# Tuning an antibody Fv against the RCK C-terminal domain of bll3471

The starting design was a 231-residue antibody Fv set against the RCK C-terminal domain of bll3471, an uncharacterized transporter from Bradyrhizobium diazoefficiens. All structures and binding effects described here were computed, not measured.

Target sequence: PKTENLSYRKFQARAYRVTAAAGRTVKAIEEDIGSRTVIERIVRQGADIEPRLDTVLEAGDDIVIAGRTAAIVAAKPIIGT

Starting design: VH: EVQLVQSGAEVKKPGSSVKVSCKASGGIFKDLAISWVRQAPGQGLEWMGAIYLALGKTNYAQKFQGRVTITADESTSTAYMELSSLRSEDTAVYYCARRRYVTGALDYWGQGTLVTVSS VL: NFMLTQPHSVSESPGKTVTISCTRSSGDIEYAAVQWYQQRPGSAPTTVIYEDDLRPSGVPDRFSGSIDSSSNSASLTISGLKTEDEADYYCQSVDLDTKLVIFGGGTKLTVL

Numbering runs sequentially along each chain, and binder residues are labelled heavy or light.

CDR-H3 lay against the target's helices. Heavy Val102 formed a backbone hydrogen bond with target Asp32 and nestled among Asp32, Ile33, Ala71, Ala74 and Ala75. Heavy Tyr101 rested on target Asp32 and Ile78, and heavy Leu55 on target Pro77 and Ile78. Salt bridges joined heavy Arg100 to target Glu31 and heavy Asp31 to target Arg24.

In CDR-L2, light Glu51 hydrogen-bonded to the target loop at Ser35 and Arg36, while light Asp52 and Asp53 paired with target Arg68 and Arg36, respectively. Light Leu96 covered target Ala70 and Ala74.

Each mutant was built from the best design so far, and its substitutions were carried forward only if predicted binding improved.

## 1. Heavy T103A

The heavy T103A mutant was compared with the starting design, and its predicted binding was far worse. Heavy Thr103 had only grazed target Asp32, Ile33 and Gly34. Alanine removed a hydroxyl and a methyl group, but the mutant could not be placed reliably on the target, and those faint contacts did not explain so large a drop.

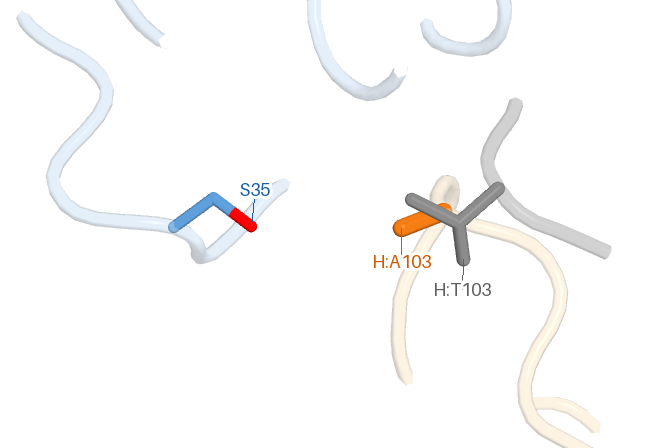
Heavy T103A near target Ser35, with the old binder laid onto the new pose, the old side chain gray, the new one orange and the target blue. Here and below, any dashes link polar atoms that lie close in one sampled model; a bond that most other predictions lack is treated as absent in the text.

## 2. Light K99G

With light K99G in place, the Fv was predicted to bind about as before. Light Lys99, in CDR-L3, had brushed target Ala74, whereas glycine made no lasting contact. The pose shifted: light Leu96 left target Ala74, and heavy Arg100 gained a salt bridge with target Asp32. Such gains and losses may have cancelled out.

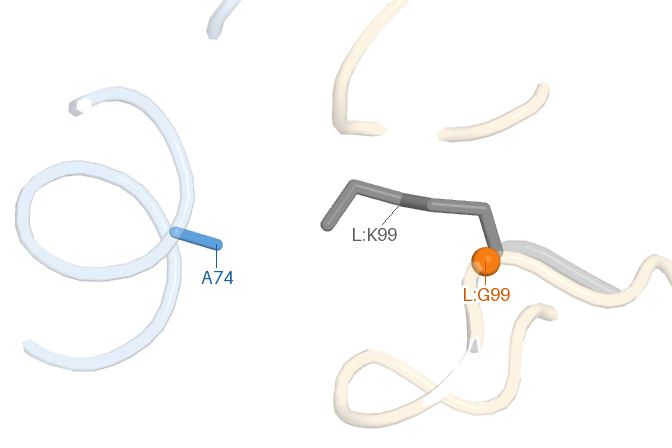
Light K99G beside target Ala74.

## 3. Heavy A54S

Heavy A54S was assessed next, and its computed binding was stronger than that of the starting design. In CDR-H2, heavy Ala54 had made no consistent contact, while serine just reached target Arg24. A small hydroxyl-bearing side chain plausibly suited that charged neighbour, although no hydrogen bond to it appeared. The substitution was carried forward.

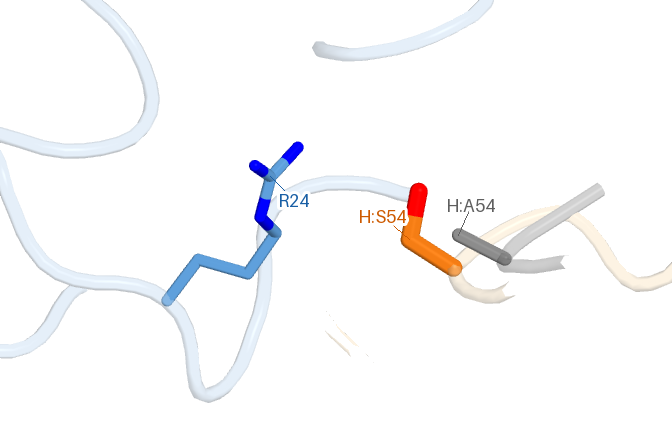
Heavy A54S beside target Arg24.

## 4. Light E51Y + L54Q

When light E51Y + L54Q was present, the modelled hold on the target loosened greatly. Light Glu51 had fitted against target Gly34 and Ser35, hydrogen-bonding to the serine and its backbone, and light Leu54 had leaned on target Arg36. No dependable pose emerged for the mutant. A bulky tyrosine might have been unable to replace the carboxylate against this loop, but neither substitution was tested alone.

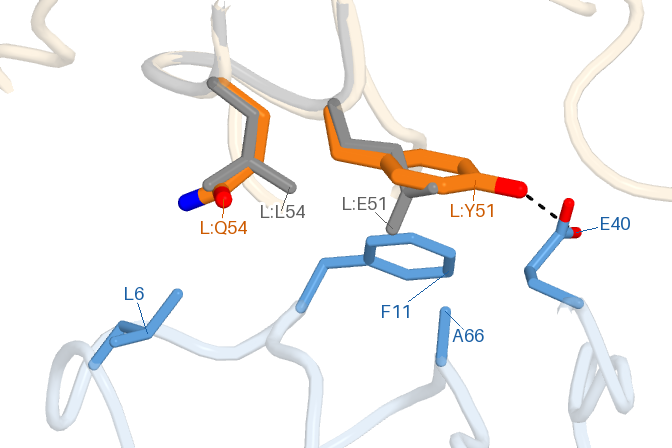
Light E51Y + L54Q with target Leu6, Phe11, Glu40 and Ala66, the old binder laid onto the new pose.

## 5. Heavy T103A

Heavy T103A was built again, now on the design carrying heavy Ser54, and was predicted to be the weaker binder. Alanine skimmed target Tyr8, Asp32, Ile33 and Gly34 just as threonine had. Elsewhere, heavy Arg100 lost its salt bridge with target Glu31, and light Asp52 replaced light Glu30 as the partner of target Arg9. The cost therefore seemed indirect.

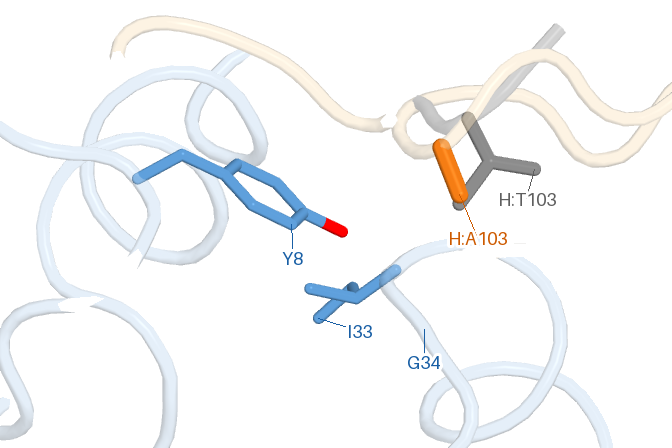
Heavy T103A with target Tyr8, Ile33 and Gly34.

## 6. Heavy R99I

Set against the best design so far, heavy R99I was judged equivalent in predicted binding. Heavy Arg99 had been at the edge of contact with target Asp32, and isoleucine found no regular partner. Neighbouring heavy Arg100 traded its salt bridge with target Glu31 for a hydrogen bond to that residue's backbone. The charge at heavy position 99 appeared dispensable.

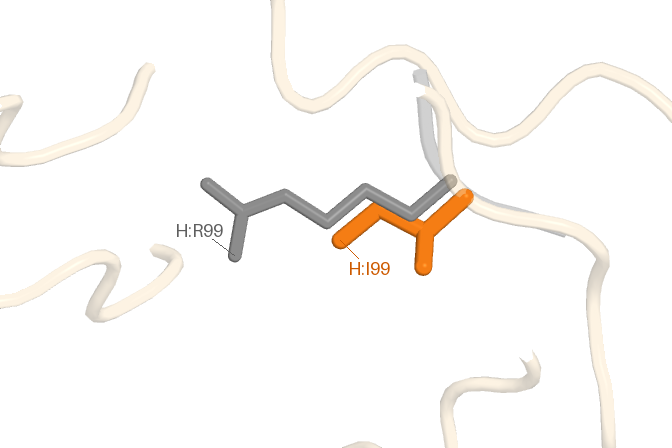
Heavy R99I, with no target residue close enough to be drawn.

## 7. Heavy D31L + light Y31R

Once heavy D31L + light Y31R was introduced, the Fv was expected to bind far more loosely. Heavy Asp31 had held target Arg24 through a salt bridge and a backbone hydrogen bond, and light Tyr31 had lain against target Asn5 and Leu6. The mutant's placement was too uncertain to read new contacts from. It lacked both an acid and an aromatic ring, and the effects could not be separated.

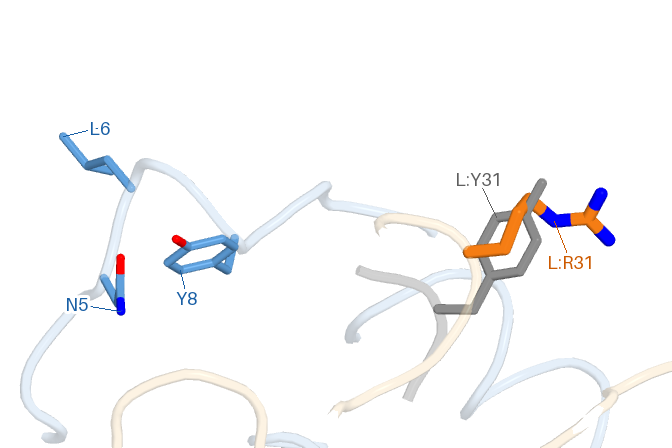
Light Y31R with target Asn5, Leu6 and Tyr8.

## 8. Light D52Y + L54Q

For light D52Y + L54Q, computed binding was weaker than that of the best design so far. Light Asp52 had formed a salt bridge with target Arg68, whereas tyrosine settled against target Tyr8. Light Leu54 had packed against target Arg36, whereas glutamine only brushed target Ser35. Light Asp53 also lost its bridge to target Arg36. Releasing both arginines was a likely cause, though each substitution's share was unknown.

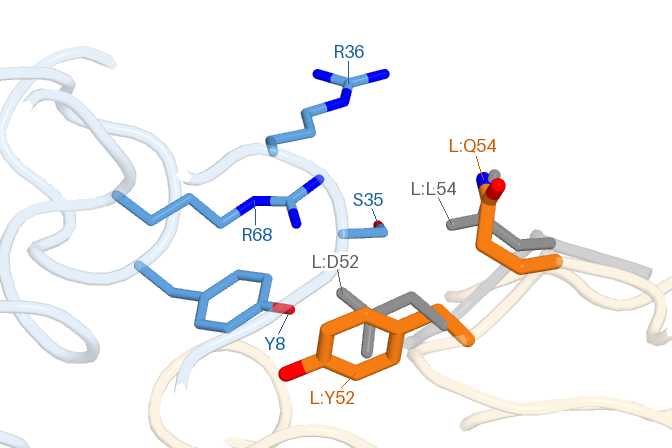
Light D52Y + L54Q with target Tyr8, Ser35, Arg36 and Arg68.

## 9. Light Y31S

Made from the best design so far, light Y31S was modelled as the weaker binder. The ring of light Tyr31, in CDR-L1, had covered target Asn5 and Leu6, while serine scarcely reached target Tyr8 and Ala70. Adjacent light Glu30 lost its salt bridge with target Arg9. Serine offered a hydroxyl but little surface, suggesting that the ring helped seat this loop.

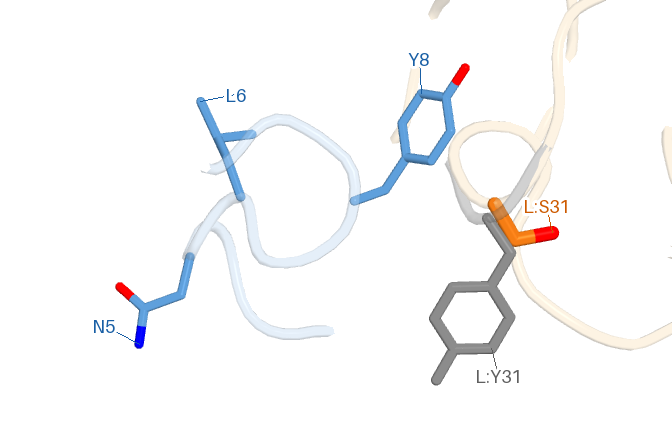
Light Y31S with target Asn5, Leu6 and Tyr8.

## 10. Light E30V

With light E30V present, the predicted hold on the target loosened. Light Glu30 had made a salt bridge with target Arg9 and a backbone-to-backbone hydrogen bond with target Tyr8. Valine kept neither and lay against target Leu6. That nonpolar contact, even with a new bridge from light Asp28 to target Lys2, apparently did not repay the loss.

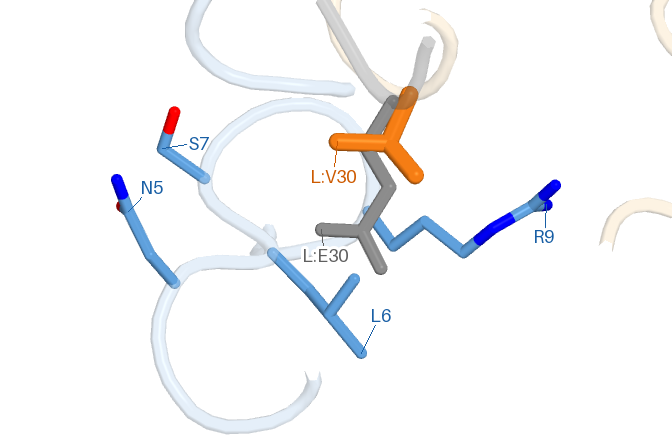
Light E30V with target Asn5, Leu6, Ser7 and Arg9.

## 11. Heavy T103A + light Y31D

Heavy T103A + light Y31D was weighed against the best design so far, and its predicted binding was worse. In a shifted pose, heavy Ala103 replaced threonine's glancing contacts with a backbone hydrogen bond to target Asp32. Light Asp31 paired with target Lys10, giving up tyrosine's packing against target Asn5 and Leu6. Heavy Arg100 lost its bridge to target Glu31. The new polar contacts seemed not to cover the losses, and either substitution could have contributed.

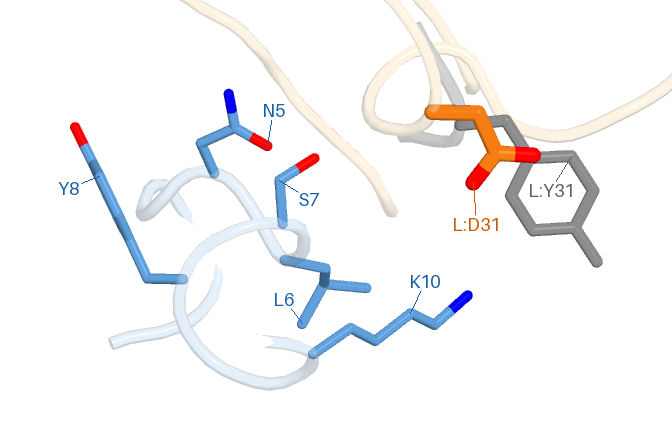
Light Y31D with target Asn5, Leu6, Ser7, Tyr8 and Lys10.

## 12. Heavy Y101F

Carrying heavy Y101F, the Fv was predicted to bind more loosely. Phenylalanine kept tyrosine's packing against target Asp32 and Ile78 and added Pro77, but lost the backbone hydrogen bond with Asp32. Heavy Leu55 slid from target Ile78 to Pro77, and light Asp95 came near the like-charged target Glu4. These rearrangements may have mattered more than the missing hydroxyl itself, which had not formed the lost bond.

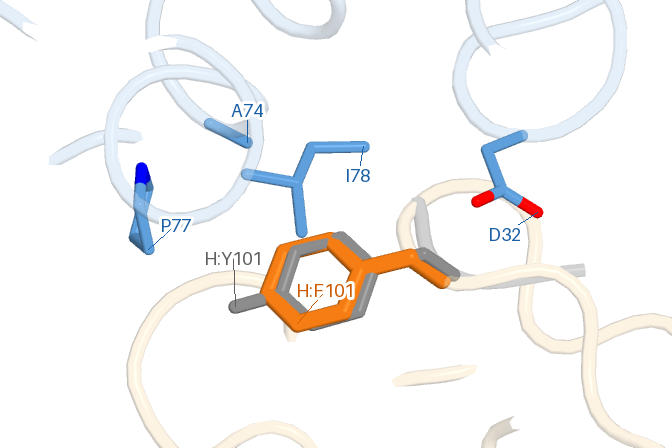
Heavy Y101F with target Asp32, Ala74, Pro77 and Ile78.

## 13. Heavy D31W

In the case of heavy D31W, modelled binding was on par with the best design so far. Tryptophan gave up aspartate's salt bridge and hydrogen bond with target Arg24 and lay across target Gly23 and Arg24. Aromatic rings often pack well against arginine, which may have compensated, even though the CDR-L2 bridges to target Arg36 and Arg68 also disappeared.

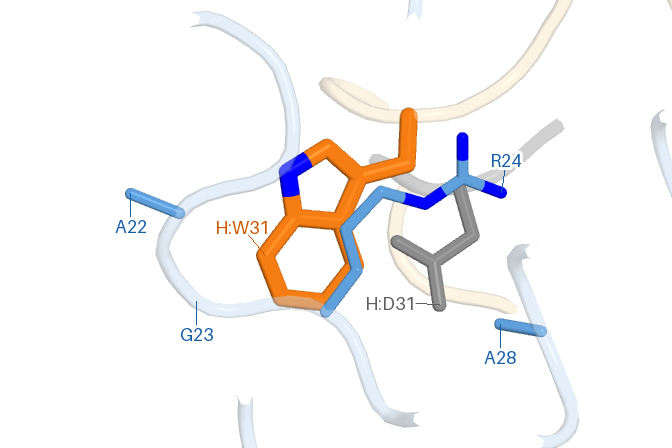
Heavy D31W with target Ala22, Gly23, Arg24 and Ala28.

## 14. Heavy D31Y

With heavy D31Y, the Fv's grip was expected to hold steady. Tyrosine likewise exchanged the salt bridge for packing against target Gly23 and Arg24, and it hydrogen-bonded to the backbone of target Ala22. Together, the two aromatic mutants suggested that this CDR-H1 position did not require a negative charge.

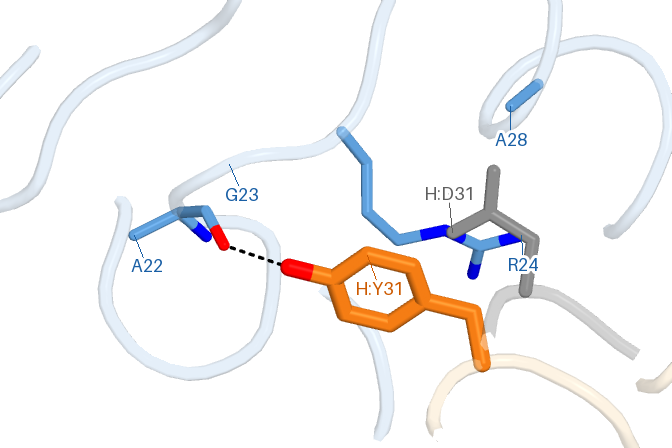
Heavy D31Y with target Ala22, Gly23, Arg24 and Ala28.

## 15. Heavy Y101I + light K99F

Heavy Y101I + light K99F was built from the best design so far and was predicted to be the stronger binder. Heavy Ile101 preserved tyrosine's backbone hydrogen bond with target Asp32 and its packing against Asp32 and Ile78. Light Phe99 pressed against target Ala74, which lysine had only grazed. Meanwhile, heavy Val102 left that alanine, and light Glu30 lost its bridge to target Arg9.

Nonpolar side chains plausibly suited this hydrophobic helix face, but neither substitution could be credited alone. Both were carried forward.

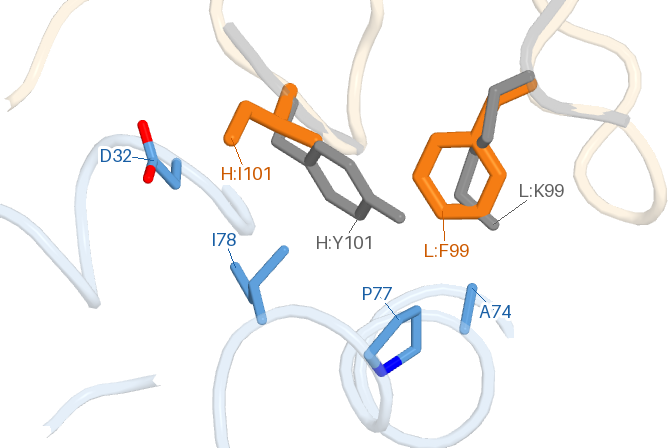
Heavy Y101I + light K99F with target Asp32, Ala74, Pro77 and Ile78.

## 16. Heavy R100Y

Compared with the updated design, heavy R100Y was judged worse in computed binding. Tyrosine rested on target Glu31 as arginine had, but heavy Leu55 lost target Ile78 and light Phe99 lost target Ala74. A flexible, positive side chain may have suited the acidic surroundings better, although the local contacts did not show why.

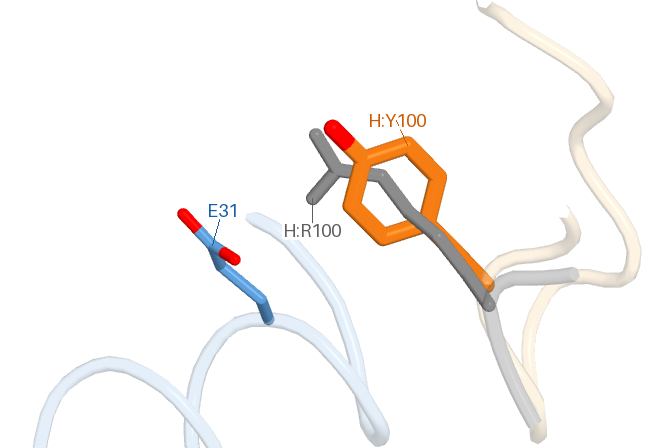
Heavy R100Y beside target Glu31.

## 17. Heavy L32K + T103A

After heavy L32K + T103A was introduced, the Fv was predicted to bind much as before. Neither leucine nor lysine at heavy position 32 engaged the target consistently. Heavy Ala103 made a backbone hydrogen bond with target Asp32, which threonine had merely skimmed. Target Glu31 gained a salt bridge with heavy Arg98 but also came close to the like-charged heavy Asp107, and light Phe99 left target Ala74. These effects may have balanced, and the pair was set aside.

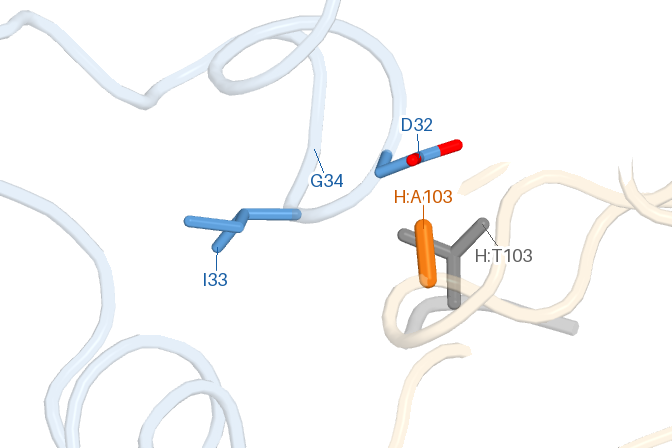
Heavy T103A with target Asp32, Ile33 and Gly34.

## 18. Heavy T103L + light E51H

When heavy T103L + light E51H was assessed, its predicted binding was far weaker than that of the best design so far. Heavy Thr103 and light Glu51 had both bordered target Gly34, with the glutamate hydrogen-bonding to target Ser35. The mutant yielded no trustworthy pose. Crowding by leucine and loss of the carboxylate were both possible causes.

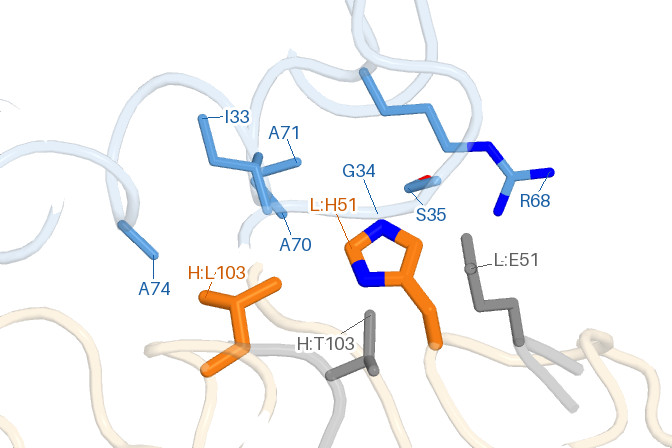
Heavy T103L + light E51H with target Ile33, Gly34, Ser35, Arg68, Ala70, Ala71 and Ala74.

## 19. Heavy T103A

With heavy T103A alone added to the best design so far, the predicted hold tightened slightly. Where threonine had lightly touched target Asp32, Ile33 and Gly34, alanine formed a backbone-to-backbone hydrogen bond with Asp32. Heavy Ile101 also gained a backbone hydrogen bond to that residue. The smaller side chain may have let the loop settle closer, but the benefit appeared only with heavy Ile101 and light Phe99 present, as the same substitution had hurt in mutants 1 and 5. It was carried forward.

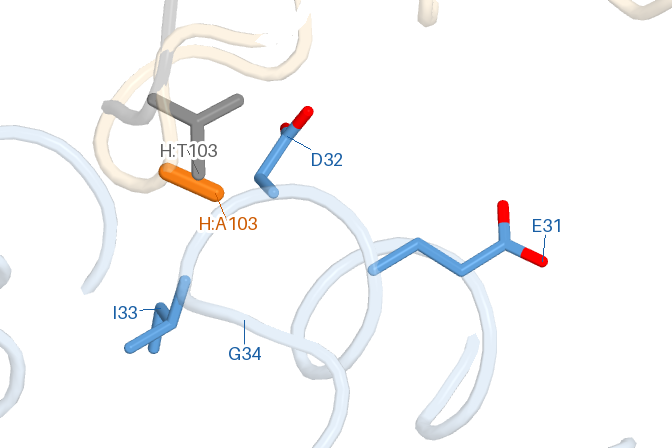
Heavy T103A with target Glu31, Asp32, Ile33 and Gly34.

## The final design and what the target wants

The best design overall combined heavy A54S + Y101I + T103A with light K99F. It was predicted to bind far better than the starting design, and its interface was modelled with confidence.

Final design: VH: EVQLVQSGAEVKKPGSSVKVSCKASGGIFKDLAISWVRQAPGQGLEWMGAIYLSLGKTNYAQKFQGRVTITADESTSTAYMELSSLRSEDTAVYYCARRRIVAGALDYWGQGTLVTVSS VL: NFMLTQPHSVSESPGKTVTISCTRSSGDIEYAAVQWYQQRPGSAPTTVIYEDDLRPSGVPDRFSGSIDSSSNSASLTISGLKTEDEADYYCQSVDLDTFLVIFGGGTKLTVL

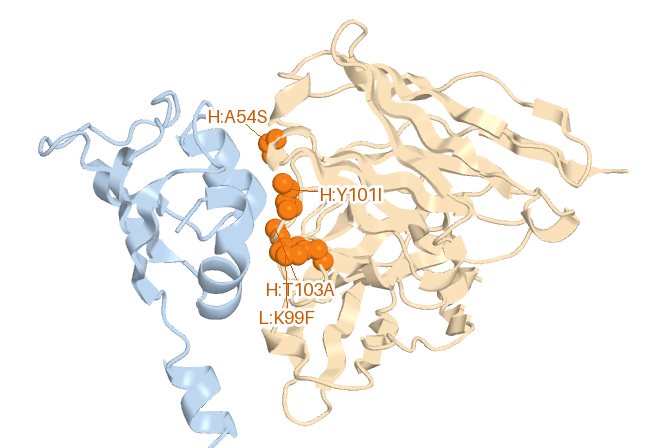
The whole final complex, with the target pale blue, the binder pale orange and the side chains that differ from the start shown as orange spheres.

The predictions favored an interface centred on CDR-H3, where heavy Ile101, Val102 and Ala103 all hydrogen-bonded to target Asp32 through their backbones. Nonpolar side chains covered the neighbouring helix face: heavy Val102 on target Ala71, Ala74 and Ala75, heavy Ile101 and Leu55 on target Ile78, light Leu96 on target Ala70 and Ala74, and light Phe99, in the final model, on target Pro77.

Around that centre, the favored design met target Arg9, Arg68 and Arg36 with acids at light positions 30, 52 and 53, and held target Ser35 with light Glu51. The predictions also preferred arginine at heavy position 100, tyrosine at light position 31 and serine at heavy position 54. There was more freedom at heavy position 31, which accepted aspartate, tryptophan or tyrosine beside target Arg24, and at heavy position 99, which tolerated isoleucine.

The predictions argued against stripping the acid or the ring from light positions 30 and 31, and against heavy Tyr100 or Phe101. Replacing light Glu51 or Asp52 also fared poorly, though this was only tried alongside other substitutions. Alanine at heavy position 103 ranged from very harmful to slightly helpful in predicted binding, so it was favored only in the company of the other retained substitutions.